# Reshaping a nanobody against a Tox-MPTase3 domain

The surface covered by this nanobody was a stretch of strands and adjoining loops, rich in aromatic and other hydrophobic side chains. It belonged to a Tox-MPTase3 domain-containing protein from an Elusimicrobiota bacterium. Every structure and outcome described here was computed, with the effect of each replacement inferred from a predicted complex and never measured.

Target sequence: MDGKKIPESCTCYHVRKRLETVNKYLAGYNQHQPLTQTDPTATTIAMTSCLWGINRPWTYNYPGFYTLDPDIQAGITIHENEHRQQCINMGQKRYMELQKEKEYVLEVPAYTKERDFLEGKLTEKCK

Starting nanobody sequence: QVKLQESGGGLVQPGGSLRLSCASSVPVSSINVLGWYRQAPGKQRELVAGIIDRSDLVYADSVKGRFTISRDDAKNTVFLQMNSLTTEDTAVYYCNALLVLDPGLHEYWGQGTQVTVSS

The predicted pose of the binder on its target:
């Protein structure tokens, strides 16, 4: 055992499955396709909104988030933190404009960070 | 589907006070982000005050110390107490709610109430 507290096979299975989903979504966004086209059955696990007038990010984790493996939760948190930084950096008006009309501009960086984190988990812990 | 209705606006002299109310058709305790916004003629709509996640209060710098946002869960109402009003506070005031519904984030606006601060 490499020092992990939970069964490595369960964690690695969930990380591989999430990584498959993230890569699918990135492929769609890299083609400028909306998520509803890439995966019509996609459900929201967490979301970040940029509050009007104060450029303050607000993140909500749906109940299903809390049922996920800690490594999956961490990856999604990294994804949402990218959105939070986007809100701070570009401001509410620009953020919401992109979310409505060119969501791939926001989502590609967020999913890329999530993917990189998950790939690191696989390399580090799941051989 | 969620309805928000503002009331309490009107004409008031500088230095005066008004209390705005926003009645909600759903329990205010179930709303994730509550806000008061205002829009003066020729200006963009701006945040005045908000309640985030039931307890995190935010205020625009221009109203800090003069305005207080609050809510009354029993009355299903959000309030904006406005004190020490100046002509710069003249605007249409809007109530706003962000509600996470299963699933999805939904945003609702009231129709607005006019506040005019004038001698």
């Amino acid at each position: 055992m490499d020092g992990k507290k939970i069964p490595e096979s369960c964690t690695c299975y969930h990380v591989r499955k999430r990584l498959e989903t993230v890569n699918k979504y990135l492929a769609g966004y890299n083609q400028h396709q909306p998520l509803t086209q890439t995966d019509p059955t996609a459900t929201t696990i967490a979301m970040t909104s940029c509050l009007w007038g104060i450029n303050r990010p607000w993140t909500y984790n749906y109940p299903g988030f809390y049922t996920l493996d800690p490594d999956i939760q961490a990856g999604i948190t990294i994804h949402e933190n990218e959105h939070r930084q986007q809100c701070i950096n570009m401001g509410q008006k620009r953020y919401m404009e992109l979310q409505k009309e060119k969501e791939y501009v926001l989502e590609v960086p967020a999913y890329t960070k999530e993917r990189d984190f998950l790939e690191g988990k696989l390399t580090e812990k799941c051989k | 589907q969620v309805k928000l209705q503002e009331s309490g606006g009107g004409l008031v002299q500088p230095g005066g006070s008004l209390r705005l109310s926003c009645a909600s058709s759903v329990p205010v305790s179930s709303i994730n982000v509550l806000g008061w916004y205002r829009q003066a003629p020729g200006k963009q709509r701006e945040l005045v005050a908000g309640i985030i996640d039931r307890s995190d209060l935010v205020y625009a710098d221009s109203v800090k110390g003069r305005f207080t946002i609050s809510r009354d869960d029993a009355k299903n109402t959000v309030f904006l107490q406005m004190n020490s009003l100046t002509t710069e506070d003249t605007a249409v005031y809007y109530c706003n709610a962000l509600l996470v519904l299963d699933p999805g984030l939904h945003e609702y606006w009231g129709q607005g109430t006019q506040v005019t601060v004038s001698s």

Residues are numbered sequentially along each chain, without an antibody numbering scheme, and replacements always refer to the binder. In the starting model, the binder's three variable loops, CDR1, CDR2 and CDR3, converged on target W58. Framework residues Y37, R45 and W109 of the binder gathered around target W52, while its L47 lay against target I54. Each variant was built on the current lead and compared with it, beginning with the starting design.

## CDR3 and CDR2 along the target's strands

The first variant carried G104W in CDR3, where the glycine backbone had formed a hydrogen bond with target Y62. As a result of this replacement, predicted affinity toward the target was lost to a clear degree. The variant could not be placed on the target with confidence, so its contacts were unknown. Glycine allows backbone angles that other residues strain to adopt, and tryptophan may have distorted the loop or simply lacked room.

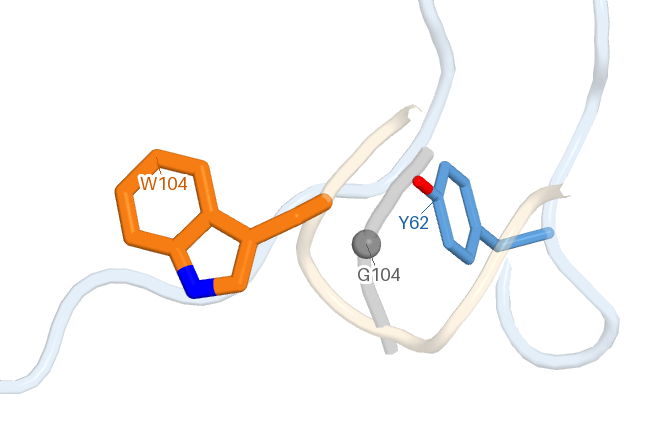
Close-up of G104W beside target Y62, with the old side chain in gray, the new one in orange and target residues in blue. Throughout, dashed lines are the polar contacts of just the one model drawn; the text follows the consensus of the predictions, so the two can differ.

Next came D56E in CDR2, at an aspartate that formed a salt bridge with target R56. It was expected to leave binding about as it was. The glutamate made the same salt bridge, suggesting that the long, flexible arginine could meet a negative charge at either reach. The current lead kept its aspartate.

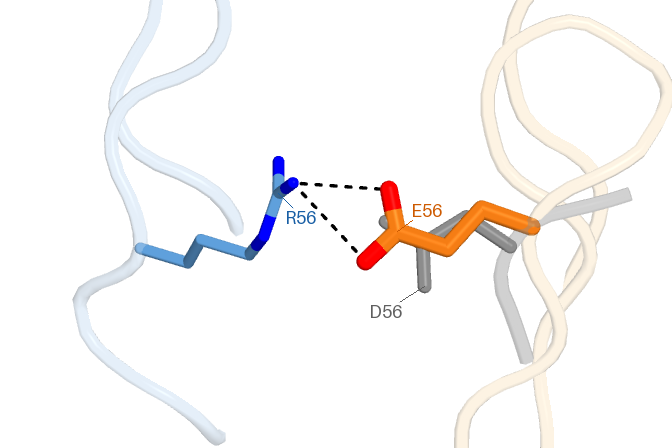
Close-up of D56E with target R56.

I52M and L105R were introduced together. The CDR2 isoleucine had rested against target L51 and R56, and the CDR3 leucine against target M47 and W58. In silico, the pair lowered affinity for the target, and no reliable binding arrangement emerged. Placing a charge against a hydrophobic patch could have been costly, as could exchanging a branched side chain for a floppier one, but the two effects could not be separated.

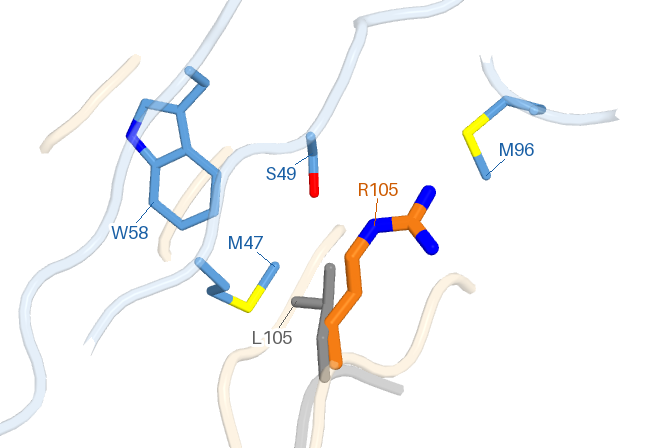
Close-up of L105R with target M47, S49, W58 and M96.

Another variant combined L98W and L101I in CDR3, where the leucines only grazed target L51 and Y62, respectively. With these replacements, the design lost predicted affinity. Its position on the target was uncertain. The large tryptophan or the branching of isoleucine next to the backbone might have disturbed the loop, though neither could be singled out.

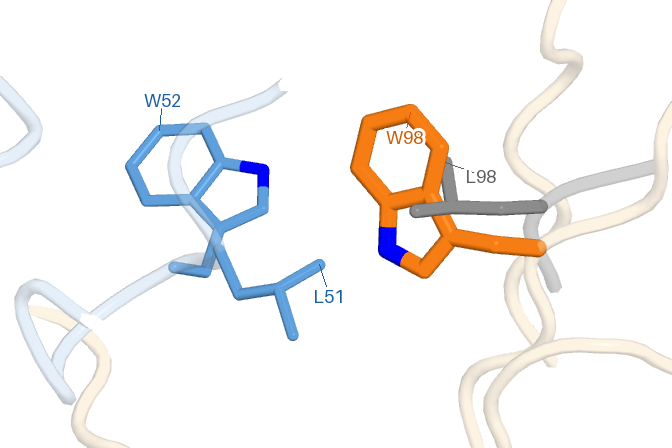
Close-up of L98W with target L51 and W52.

L105M altered only the CDR3 leucine lying against target M47 and W58. It was expected to weaken binding, and the model again settled on no dependable complex. Since methionine is also hydrophobic, the result suggested that leucine's compact, branched shape mattered as well as its greasy character.

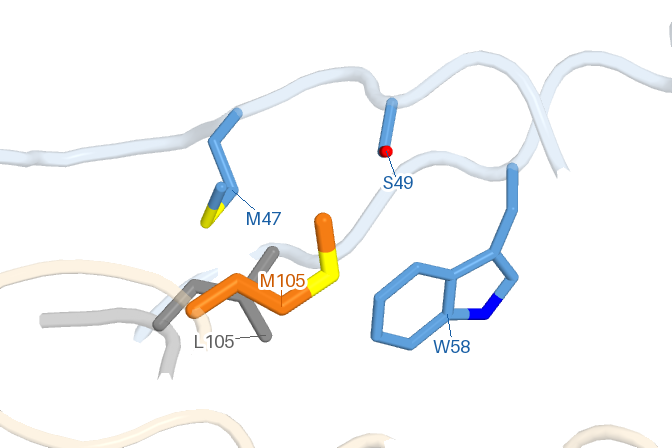
Close-up of L105M with target M47, S49 and W58.

## Around target L51, W58 and Y62

D53Q replaced a CDR2 aspartate that was hydrogen-bonded to target W58. In silico, it raised affinity for the target. The glutamine lay against the W58 ring instead of bonding to it. Elsewhere, binder V58 gained contact with target I54 and binder V100 with target M47, while the backbone bond from binder G104 to target Y62 disappeared. The benefit may therefore have come from a small resettling of the interface in this particular sequence. This variant became the current lead.

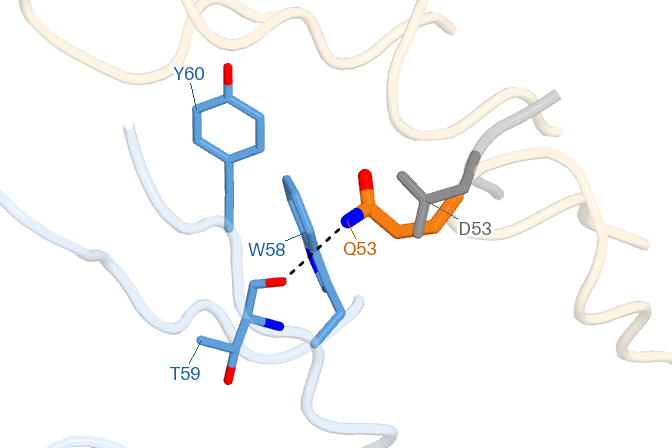
Close-up of D53Q with target W58, T59 and Y60.

V33I added a single carbon to a CDR1 valine that touched target W58. As a result, modelled affinity fell. The isoleucine kept the W58 contact and also reached target L51, so the contacts alone did not explain the decline. Touching more of the target did not necessarily mean fitting it better.

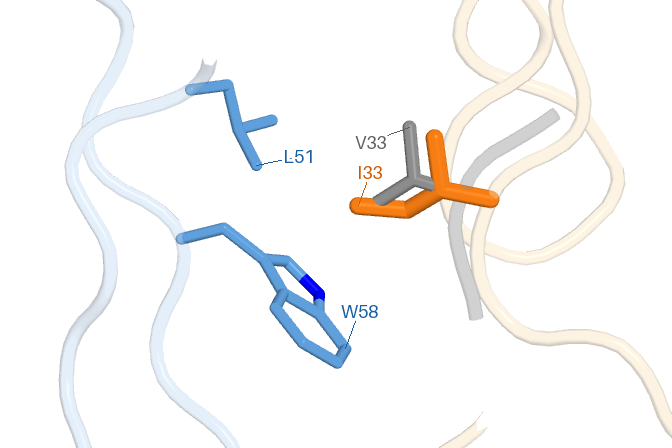
Close-up of V33I with target L51 and W58.

L101S changed a CDR3 residue whose backbone, in the current lead, was hydrogen-bonded to target Y62. It was expected to improve binding. Serine preserved that bond, leaving no change in contacts to account for the gain. One possibility was that a small polar side chain suited a position where leucine had found little to bury itself against. The replacement joined Q53 in the current lead.

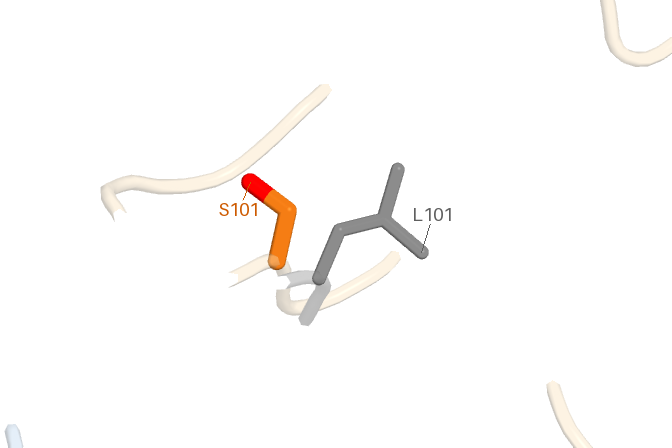
Close-up of L101S, with no target residue near enough to be drawn.

V33I was then tried in the lead containing S101, again at the valine beside target W58. In silico, it lowered affinity sharply. Isoleucine once more touched target L51 and W58, but this time other contacts gave way. Binder R45 left target W52, binder I52 left target L51, and binder Q53 lost a hydrogen bond that the current lead made to the backbone of target T59. In this setting, the extra bulk may have nudged the neighbouring residues out of place.

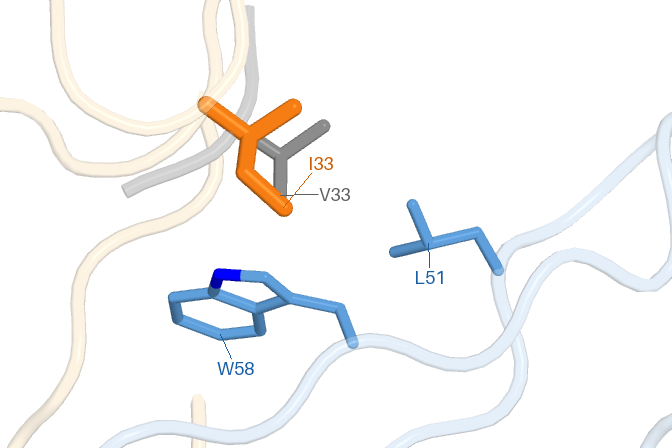
Close-up of V33I in the S101 background, with target L51 and W58.

I52W put a large aromatic ring at the CDR2 isoleucine, which by then sat against target L51 and W58. The result was a large loss of predicted affinity, with no trustworthy placement of the nanobody. The space between those target side chains probably suited a compact residue, a reading consistent with the earlier variant containing I52M.

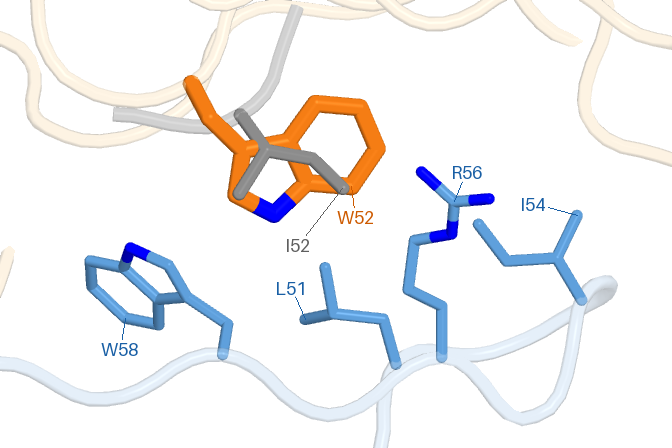
Close-up of I52W with target L51, I54, R56 and W58.

## The length of CDR3 and its CDR2 neighbour

L105W enlarged the CDR3 leucine that, in the current lead, contacted target W58. It was expected to weaken binding. The tryptophan spread across target M47, S49, W58 and M96, yet this broader footprint brought no advantage, and the contacts did not show why. Together with the methionine and arginine variants, it suggested that this site preferred the size and shape of leucine.

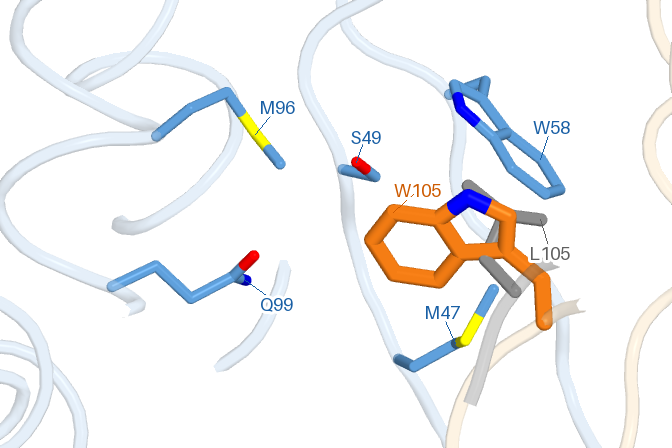
Close-up of L105W with target M47, S49, W58, M96 and Q99.

L98R introduced a charge at a CDR3 leucine that only brushed target L51 and W58. In silico, it did not appreciably alter affinity. The arginine reached the backbone of target W52 and formed a hydrogen bond. Binder V33 moved from target W58 to L51, binder I52 gained contact with target I54, and binder D102 bonded to target T44. Meanwhile, binder Q53 lost both its contact with target W58 and its bond to the T59 backbone. The gains and losses apparently cancelled, and the current lead was unchanged.

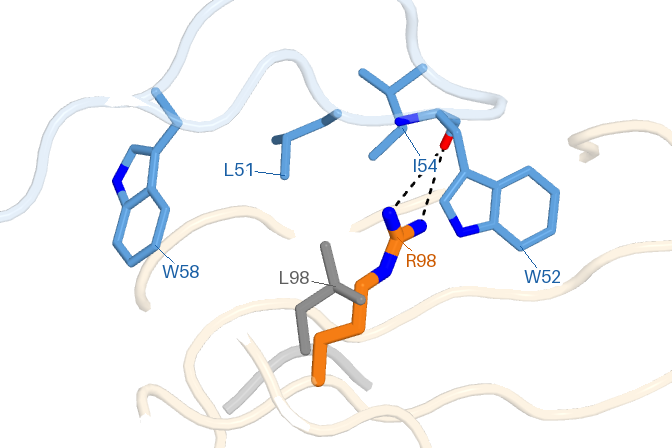
Close-up of L98R with target L51, W52, I54 and W58.

Q53H was paired with E107G. The CDR2 glutamine had lain against target W58 and bonded to the backbone of target T59, while the CDR3 glutamate had only marginal contact with target W52. As a result of the pair, much of the predicted affinity was lost, and the model could not dock the variant with any certainty. A rigid histidine ring might have fitted poorly, or glycine might have loosened the base of CDR3, but the responsibility could not be assigned.

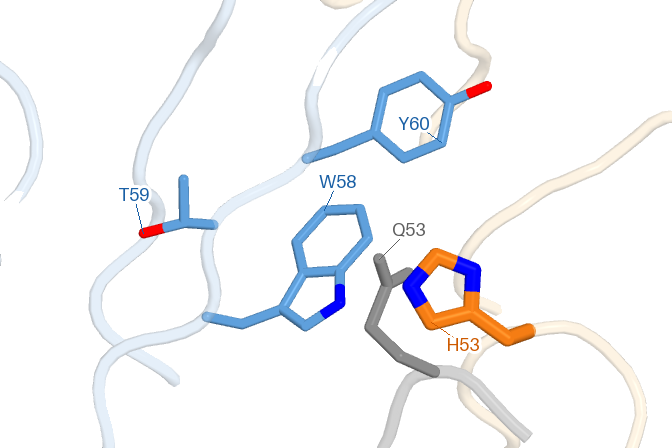
Close-up of Q53H with target W58, T59 and Y60.

L99K changed a CDR3 residue that had no consistent contact with the target. It was expected to leave binding essentially as it was. The lysine also stayed clear of the target, which probably explained why so different a side chain was tolerated. It was not carried forward.

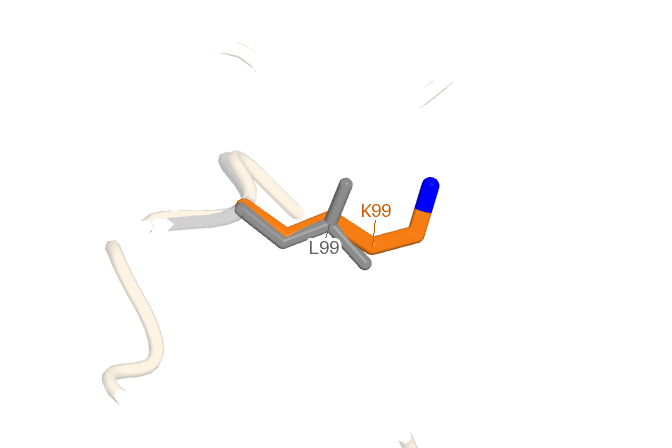
Close-up of L99K, with no target residue within drawing range.

D102G removed a CDR3 side chain from a position that rested against target Y62. In silico, affinity for the target hardly changed. The glycine backbone formed a hydrogen bond with Y62, while the one from binder S101 was lost. The loop seemed able to hold this tyrosine in more than one way, and the current lead retained D102.

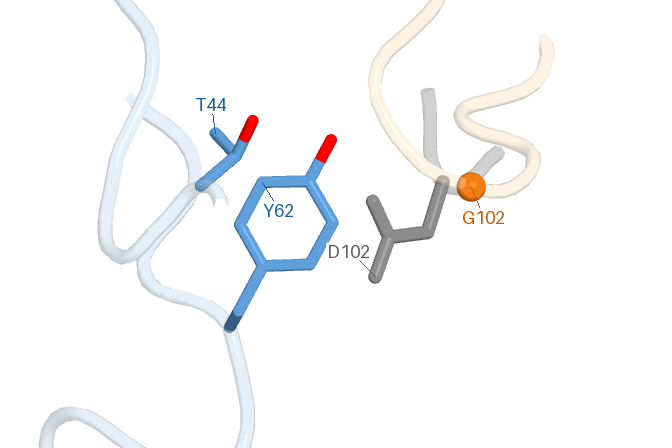
Close-up of D102G with target T44 and Y62.

## Between target W52 and W58

Q53D and L98R were combined, restoring the original CDR2 aspartate alongside the CDR3 arginine. The outgoing glutamine had contacted target W58 and the T59 backbone, and the leucine had skimmed target L51 and W58. As a result of these replacements, predicted affinity was gained. Binder D53 both lay against target W58 and hydrogen-bonded to it, R98 bonded to the backbone of target W52, and G104 recovered its backbone bond to target Y62. Binder V33 shifted from target W58 to L51, and binder I52 exchanged target L51 and W58 for I54.

L98R alone had made little difference and had cost Q53 its contacts, so the shorter aspartate appeared to be the better partner for this arginine. The preferred residue at binder position 53 thus seemed to depend on its surroundings. Both replacements entered the current lead.

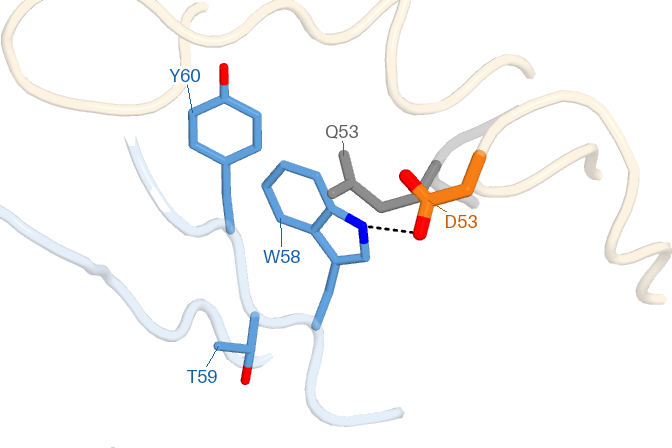
Close-up of Q53D with target W58, T59 and Y60.

V33I was then combined with R54G. The CDR1 valine now touched target L51, whereas the CDR2 arginine had no lasting target contact. The pair was expected to leave binding about the same. Isoleucine touched target L51 and W58, and glycine made no steady contact. The rearranged interface may have accommodated isoleucine more easily, or R54G may have offset its cost. Neither replacement was kept.

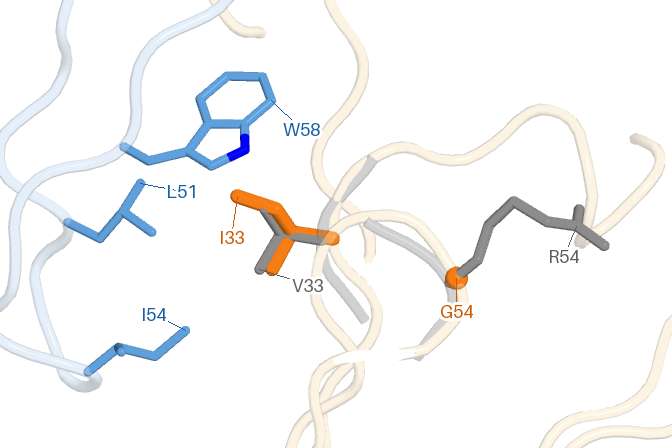
Close-up of V33I and R54G with target L51, I54 and W58.

## The interface as a whole

The best design overall came from the variant combining Q53D and L98R. Because binder position 53 had returned to aspartate, it differed from the start only by L98R and L101S. Its predicted binding was far better than that of the starting design, and its interface was modelled with confidence.

Final nanobody sequence: QVKLQESGGGLVQPGGSLRLSCASSVPVSSINVLGWYRQAPGKQRELVAGIIDRSDLVYADSVKGRFTISRDDAKNTVFLQMNSLTTEDTAVYYCNARLVSDPGLHEYWGQGTQVTVSS

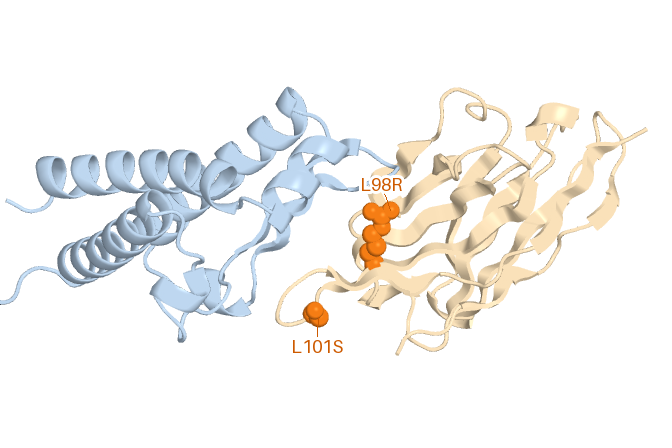
The whole final complex, with the target in pale blue, the binder in pale orange and the side chains that differ from the start as orange spheres.

The predictions favored compact hydrophobic residues over the target's strands: binder V33 against target L51, I52 against target I54, and L105 against target M47 and W58. Other contacts in the final model were never varied directly. Binder V100 spanned target M47, W58, Y60 and Y62, and N32 touched target W58. Binder Y37, R45 and W109 surrounded target W52, while L47 and V58 covered target I54.

Around this core, the predictions favored well-placed polar groups. Binder D53 bonded to target W58 and worked best alongside R98, which reached the backbone of target W52. Either aspartate or glutamate at binder position 56 could pair with target R56. Small residues at binder positions 101 and 104, serine and glycine, suited the loop whose backbone held target Y62, while positions 99 and 102 tolerated the changes tried.

The main thing to avoid was added bulk at close-fitting positions. Tryptophan at binder position 52, 104 or 105 was predicted to weaken binding, as was methionine at 105, and isoleucine at 33 never brought a gain. On this surface, the predictions favored a snug fit and compatible neighbours over a larger footprint.